# Designing a nanobody against ferrous iron transport protein A

The target is ferrous iron transport protein A from unclassified Candidatus Altiarchaeales.

Target sequence: MRQRGSHRRGSGGGSLPLTMVEKGRKVRITSILCGQGLRHRLGDISLYEGAVVEVIRNDATGPVILKVLDSRVVVGRGQANKIMVNPI

Starting nanobody, numbered sequentially along the chain: QVQLVETGGGLVQPGGSLRLSCTASGFILEDYWTTWYRQAPGKQRELVAVIFPGTGSTNYTDSVRGRFTISRDNTKNMVYLQMNSLKPEDTAVYYCNVGRSTSWGQGTQVTVSS

Predicted starting complex, target first:
């Protein structure tokens, strides 16, 4: 009997995938819906549950550009679609 | 406490249209990003559309883009989802919500069937 990880559902009712957030908004990451490999890679660039990021660029195509602390981070749209966020 | 009520669901034939309404008590929807989600039988709840505070800009999941339109009427404190060109795959319970909310309303059933 194997229980699914409940941490993948902890984002709350109104959270959004990062790809849906318009530029200029500051948001908090509530969950990352991916396997451990990708989760570790995102964590290495400061993208983890609880992190506050600002969306610098989010066009219909191309990567999402975030500001994390004083650094800019580039995230592919496929990866960004798995990052759930809430407003601060 | 946030209270959101979804209305406007019903039974409609493929190709038809429905307009869903989201009303709120106790707060002003214009100040929040407001979302529509849906949950089909046996599936997880999925995002459909979002409208952002202030700007009123919108975004949609790919499966509904071009067919659904989210809008807000600030004078009535309401958010709508206009659903056109409905398909059987759109059959689901539809929920509205706002950012930072942790609860769901009862939703409104949309059934697309001939």
């Amino acid at each position: 009997m194997r229980q699914r990880g409940s941490h993948r559902r902890g984002s709350g009712g109104g959270s959004l995938p990062l790809t849906m957030v318009e530029k200029g908004r500051k948001v908090r990451i509530t969950s990352i819906l991916c396997g451990q490999g990708l989760r570790h890679r995102l964590g290495d660039i400061s993208l983890y549950e609880g992190a506050v990021v600002e969306v610098i660029r989010n066009d219909a195509t191309g990567p999402v550009i975030l500001k994390v602390l004083d650094s800019r981070v580039v995230v592919g749209r496929g990866q960004a679609n798995k990052i759930m966020v809430n407003p601060i | 406490q946030v209270q959101l009520v979804e209305t406007g669901g019903g039974l409609v034939q493929p190709g038809g249209s429905l307009r869903l309404s989201c009303t709120a008590s106790g707060f002003i929807l214009e100040d929040y990003w407001t979302t529509w989600y849906r949950q089909a039988p046996g599936k997880q709840r999925e995002l459909v559309a979002v409208i952002f505070p202030g700007t009123g800009s919108t975004n949609y999941t790919d499966s509904v883009r071009g067919r659904f339109t989210i809008s807000r009427d600030n004078t009535k404190n309401m958010v709508y989802l206009q659903m056109n060109s409905l398909k059987p795959e759109d059959t689901a319970v539809y929920y509205c919500n706002v950012g930072r909310s942790t609860s769901w309303g009862q939703g409104t059933q949309v059934t697309v069937s001939s």

All structures here are computed, and each mutation's effect is judged from a prediction model's score for the interface, not measured.

## CDR2 and target E22

Trial 1. What happens when the binder changes from S to I at position 57, in CDR2?

Prediction: The modelled interface is essentially unchanged. Serine hydrogen-bonds to target E22, whereas isoleucine packs against it, apparently an even trade. The starting sequence remains the best design so far.

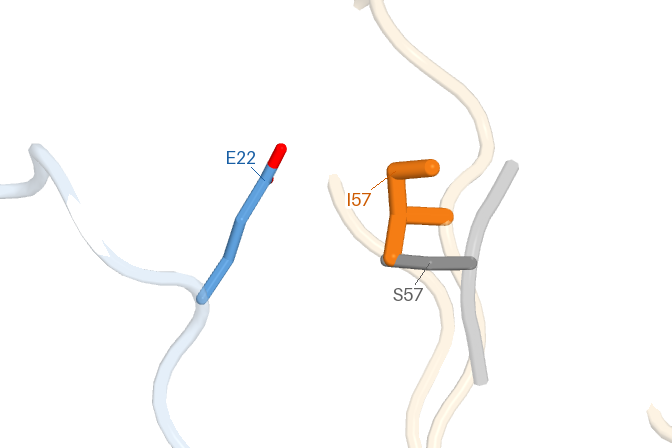
S to I at position 57 beside target E22, with the old side chain gray, the new one orange and the target blue. Only one of the repeated predictions is pictured each time, with dashes for its possible hydrogen bonds; the discussion ignores those that don't recur across predictions.

Trial 2. What about S to Y at position 57?

Prediction: This design is far superior by the score and becomes the best design so far. Tyrosine also replaces the hydrogen bond with packing on target E22, but its neighbors gain contacts too. Binder F52 reaches target M20, while binder T55 rests against target E22 and hydrogen-bonds to target R25. A flat ring may seat this loop better than a small or branched side chain.

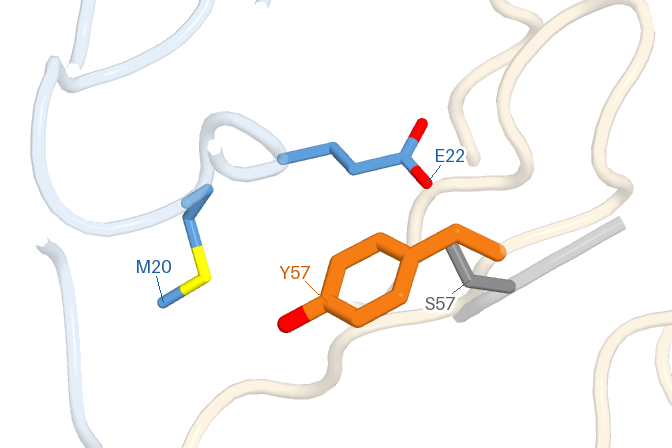
S to Y at position 57, with target M20 and E22.

## CDR1, CDR3 and the target's C-terminal end

Trial 3. How does the binder fare with D to N at position 31, in CDR1, and R to G at position 100, in CDR3?

Prediction: The modelled interface improves, and both mutations are kept. Position 31 has no stable target contact before or after. Binder R100 packs against target N86 and P87 and hydrogen-bonds to the former through its backbone, whereas glycine only grazes them. Binder Y37 gains packing on target G14. These contacts do not clearly explain the gain, and neither mutation can be credited alone.

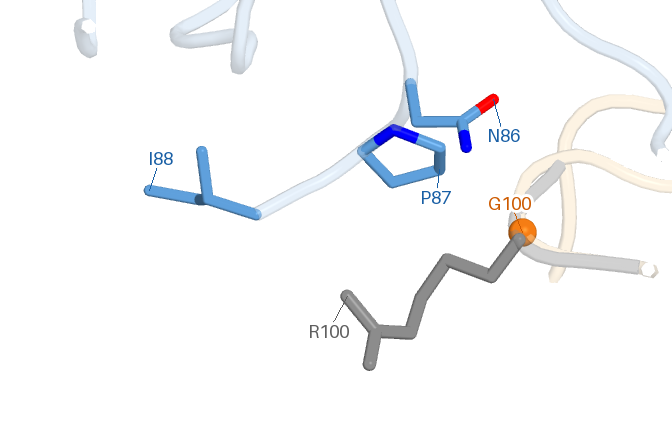
R to G at position 100, with target N86, P87 and I88.

Trial 4. What follows from Y to W at position 32 and T to D at position 34, both in CDR1?

Prediction: The pair is predicted to strengthen binding and joins the best design so far. Tryptophan lies against target P87, where tyrosine had no lasting contact, and position 34 stays off the target. Binder N31 gains a hydrogen bond to the backbone of target I88, while binder P53 loses its packing on target R25. Aromatic rings pair well with proline, making binder W32 a plausible contributor, though its effect is not isolated.

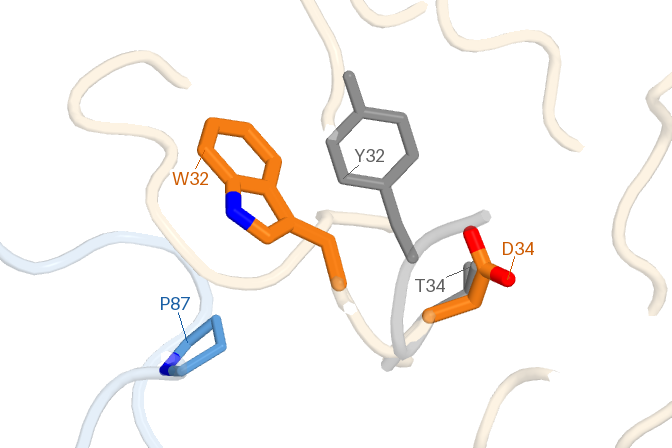
Y to W at position 32 and T to D at position 34, with target P87.

## The surface around target L16

Trial 5. What is the effect of W to Y at position 33, in CDR1, with V to A at position 98, in CDR3?

Prediction: The modelled interface deteriorates sharply, so the pair is dropped. Binder W33 hydrogen-bonds to the backbone of target G14 and packs against target L16, V27, V85, N86 and P87. Tyrosine keeps only L16 and P87 of these, suggesting that its smaller ring underfills a largely hydrophobic site. Alanine gives up valine's faint contact with target G14. Binder F52 also leaves target L16 and V21 and picks up target P87.

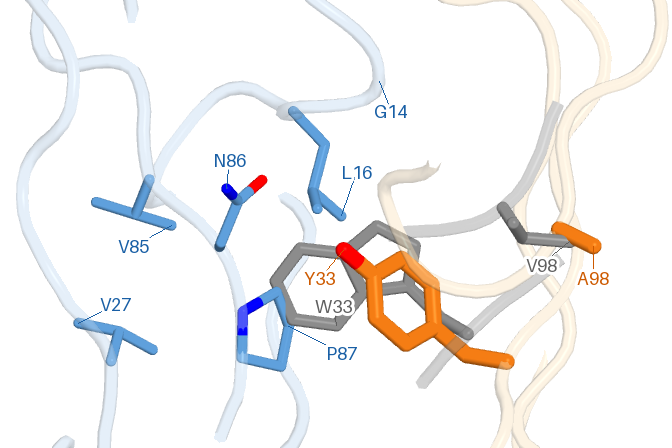
W to Y at position 33 and V to A at position 98, with target G14, L16, V27 and V85 to P87.

Trial 6. What does W to E at position 33 do alone?

Prediction: It is predicted to weaken binding greatly and is not kept. The variant cannot be placed reliably, so its contacts are unknown. Glutamate probably suits the site poorly because it puts a charge where tryptophan's broad ring meets leucine and valines.

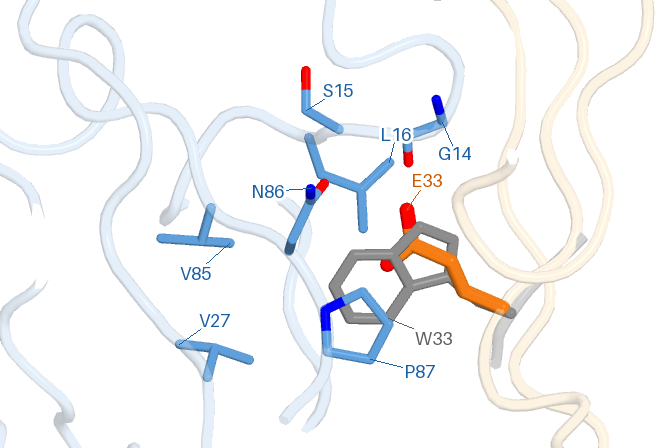
W to E at position 33, overlaid on the earlier pose, with target G14 to L16, V27 and V85 to P87.

Trial 7. How does CDR2 respond to F to N at position 52 and Y to S at position 57?

Prediction: The result is far inferior by the score and is set aside. Binder F52 ordinarily packs against target L16, V21, E22 and R25, and binder Y57 against target E22. With small polar residues in both places, no dependable pose emerges. Lost aromatic packing is a likely cause, although the two effects cannot be separated here.

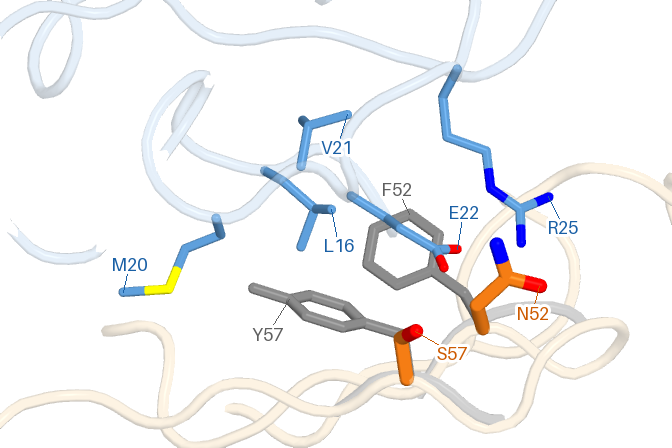
F to N at position 52 and Y to S at position 57, overlaid on the earlier pose, with target L16, M20 to E22 and R25.

Trial 8. What if W to Y at position 33 comes with S to L at position 101, in CDR3?

Prediction: Binding is predicted to weaken greatly, and neither mutation stays. The binder shifts, and tyrosine hydrogen-bonds to target N86 but lacks tryptophan's contacts with target G14, V27 and V85. Leucine, like serine, merely brushes the target's glycine-rich loop, and binder W32 loses target P87. The new hydrogen bond apparently cannot offset these losses.

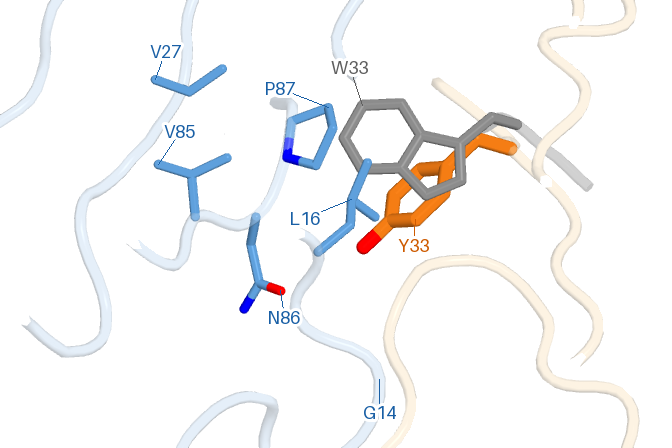
W to Y at position 33, with target G14, L16, V27 and V85 to P87.

Trial 9. What comes of W to Y at position 32 and F to S at position 52?

Prediction: The modelled interface deteriorates severely, and the pair is discarded. The mutations replace one ring lying on target P87 and another spanning target L16, V21, E22 and R25. The resulting pose is too uncertain to interpret, and either change could contribute.

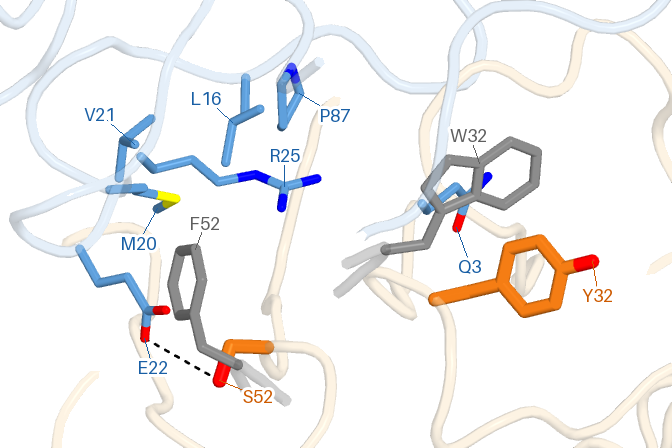
W to Y at position 32 and F to S at position 52, with target residues including L16, V21, R25 and P87.

## The loops facing target R25, L16 and G14

Trial 10. How do P to Y at position 53, in CDR2, and G to S at position 100 compare with the best design so far?

Prediction: They are inferior by the score and are not adopted. Position 53 still hydrogen-bonds through its backbone to target R25, while the light contacts of position 100 move from target N86 and P87 to target G12 and G13. The pose shifts, separating binder N31 from target I88 and binder F52 from target L16, which may account for the decline.

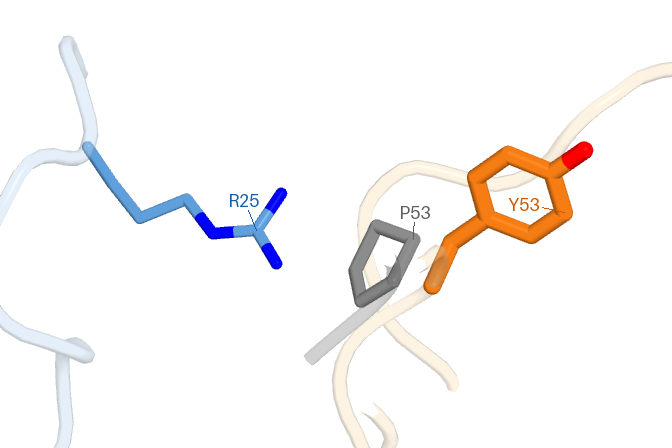
P to Y at position 53, with target R25.

Trial 11. What does F to S at position 52 do by itself?

Prediction: A large weakening of binding is predicted, so phenylalanine stays. The variant has no trustworthy pose. Serine is presumably too small and polar to cover target L16 and V21 and the carbon stretches of target E22 and R25. This mutation alone could explain the outcome of trial 9.

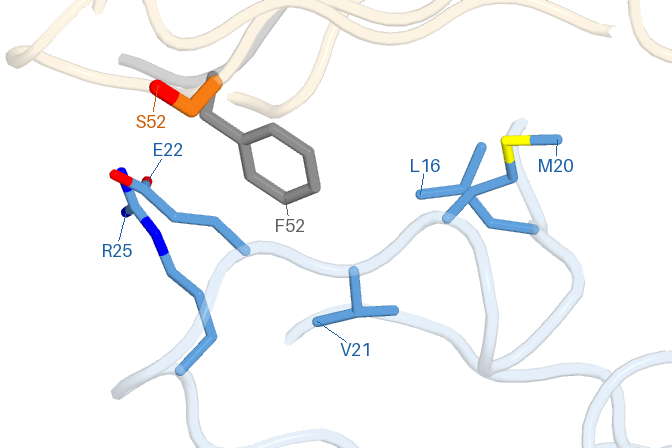
F to S at position 52, overlaid on the earlier pose, with target L16, M20 to E22 and R25.

Trial 12. What results from W to F at position 33 and G to R at position 99, in CDR3?

Prediction: By the score, this variant is far inferior, and it is dropped. Phenylalanine packs against target G14, L16 and P87, but its ring cannot donate a hydrogen bond and misses target V27, V85 and N86. Arginine finds no steady partner where glycine skimmed target G14 and P87. The binder shifts, and its P53 and T55 lose their hydrogen bonds to target R25. Either mutation may be responsible.

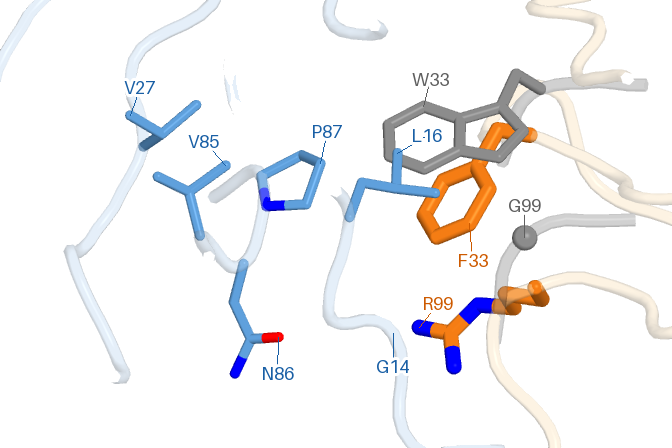
W to F at position 33 and G to R at position 99, with target G14, L16, V27 and V85 to P87.

Trial 13. How does F to M at position 52 fare?

Prediction: The modelled interface deteriorates greatly, and the mutation is rejected. Methionine keeps target V21 and R25 and adds target P87, but lets go of target L16 and E22. In the altered pose, binder W104 also loses target G13. Hydrophobicity alone seems insufficient here without the shape of the ring.

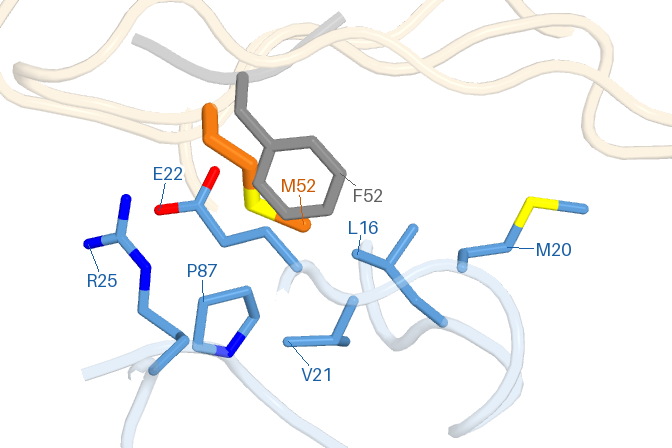
F to M at position 52, with target L16, M20 to E22, R25 and P87.

## The loops facing target P87, E22 and R25

Trial 14. What happens with W to Y at position 32 and Y to S at position 57?

Prediction: Restoring these starting residues is predicted to weaken binding greatly, so neither is kept. Serine regains its hydrogen bond to target E22, but position 32 loses target P87. As the pose moves, binder W33 picks up target V21 and R25 while losing target V85 and the bond to target G14. The two replaced rings may together help hold it in place.

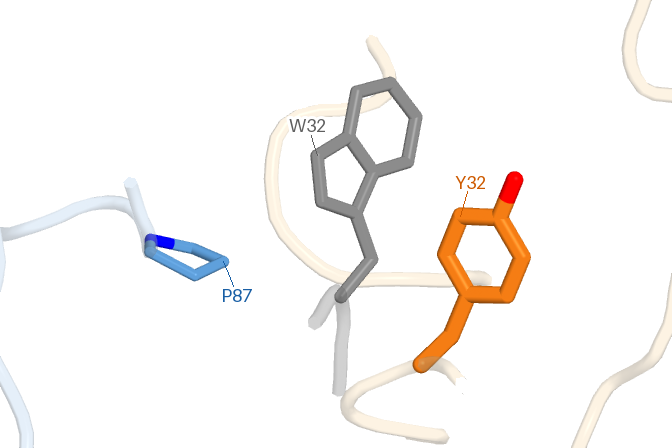
W to Y at position 32, with target P87.

Trial 15. What about P to S at position 53 with S to G at position 101?

Prediction: The pair is far inferior by the score and is left behind. The backbone bond from position 53 to target R25 survives, and position 101 still only skims the glycine-rich loop. Binder N31 loses its bond to target I88, and binder F52 its packing on target L16. These changes hardly explain so large a drop, though both mutations may make their loops more flexible.

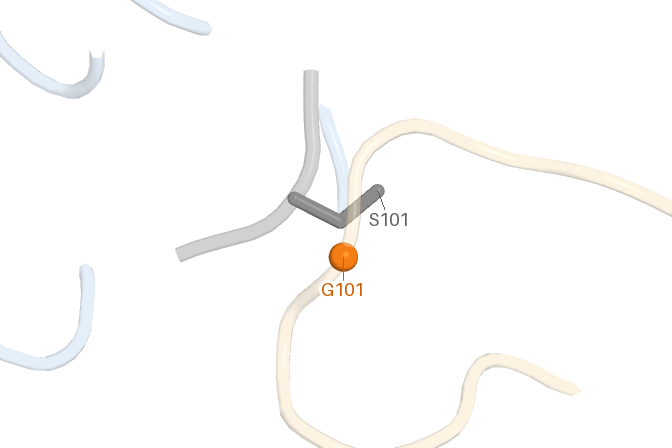
S to G at position 101, with no target residue near enough to draw.

Trial 16. What is the effect of F to D at position 52 and S to M at position 101?

Prediction: The modelled interface deteriorates steeply, and the best design so far stands. No reliable placement is found. Binder S101 had only glancing contacts, so the likelier cause is a charge replacing the ring beside target L16, V21 and the acidic E22. A contribution from methionine cannot be excluded.

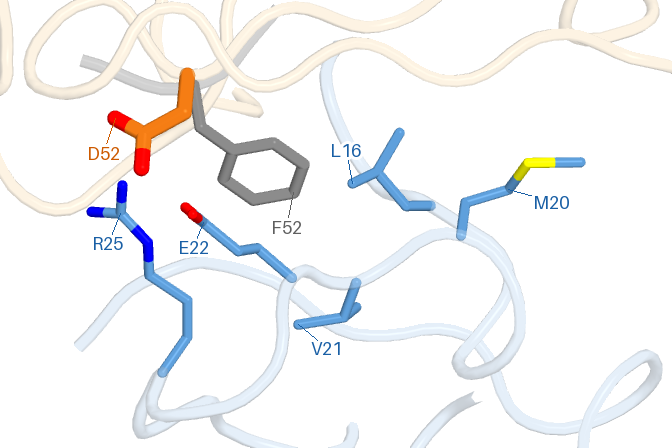
F to D at position 52, overlaid on the earlier pose, with target L16, M20 to E22 and R25.

Trial 17. What follows from W to F at position 33 and N to G at position 59, in CDR2?

Prediction: Together they are predicted to weaken binding severely and are not retained. The new pose is uncertain. Phenylalanine lacks the ring nitrogen with which tryptophan can bond to target G14, and glycine removes the side chain that rests on target M20. Both losses may matter.

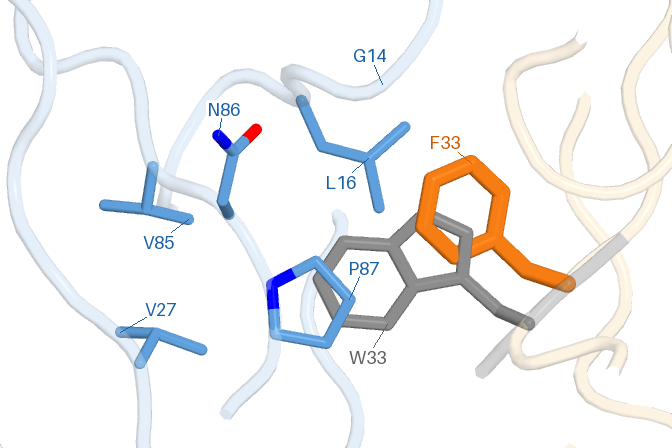
W to F at position 33, with target G14, L16, V27 and V85 to P87.

Trial 18. What does Y to F at position 57 change?

Prediction: The designs are about level by the score, and tyrosine stays. Phenylalanine packs against target E22 as tyrosine does. Together with trials 1 and 2, this suggests that the ring supplies the benefit and the hydroxyl adds little.

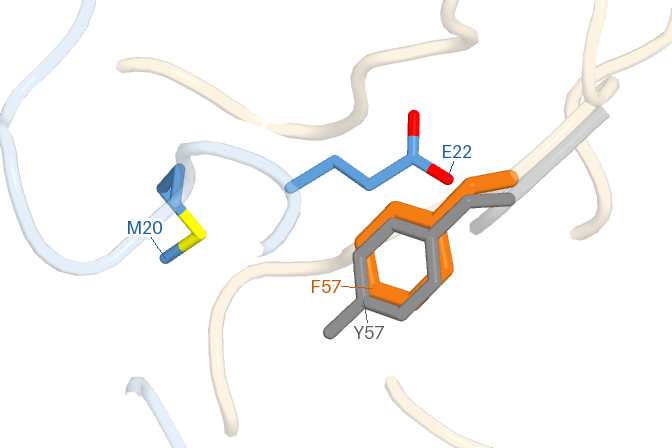
Y to F at position 57, with target M20 and E22.

Trial 19. How does the binder respond to P to R at position 53?

Prediction: The modelled interface deteriorates, so proline is retained. The backbone hydrogen bond to target R25 persists, leaving the result unexplained by contacts. Since every variant replacing this proline falls behind, its rigidity may help shape CDR2.

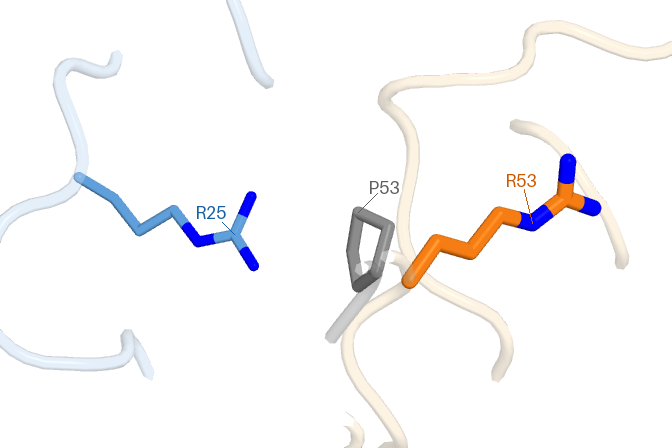
P to R at position 53, with target R25.

## The whole interface

The best design overall comes from trial 4. It carries D to N at position 31, Y to W at position 32, T to D at position 34, S to Y at position 57 and R to G at position 100. It is far superior to the start by the score, and its interface is predicted with confidence.

Final sequence: QVQLVETGGGLVQPGGSLRLSCTASGFILENWWDTWYRQAPGKQRELVAVIFPGTGYTNYTDSVRGRFTISRDNTKNMVYLQMNSLKPEDTAVYYCNVGGSTSWGQGTQVTVSS

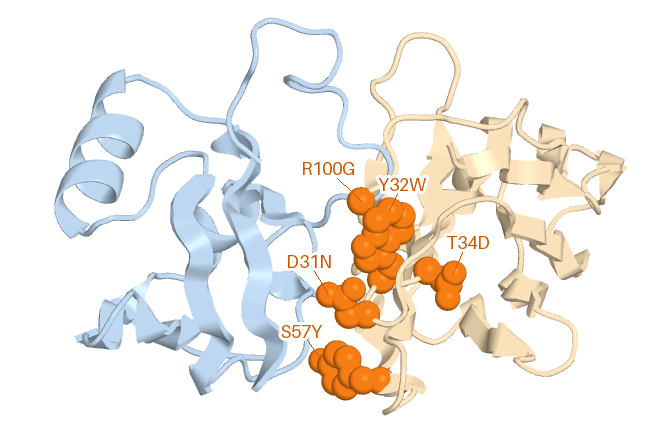
The final complex, with the target pale blue, the binder pale orange and side chains that differ from the start as orange spheres.

The predictions favor an aromatic core around target L16. Binder position 33 does best with tryptophan, which reaches target V27 and V85 while bonding to the backbone of target G14. Position 52 does best with phenylalanine, spanning target L16, V21, E22 and R25.

Around that core, they favor tyrosine or phenylalanine at position 57 against target E22, and proline at position 53. Binder W32 on target P87 and binder N31 at the backbone of target I88 also appear useful, though neither is tested alone. Binder D34 and G100 arrive in favorable pairs without a clear contact role.

The changes to avoid, by these predictions, are smaller rings or an acidic residue at position 33, polar or flexible replacements at position 52, loss of the proline at position 53 and loss of the ring at position 57.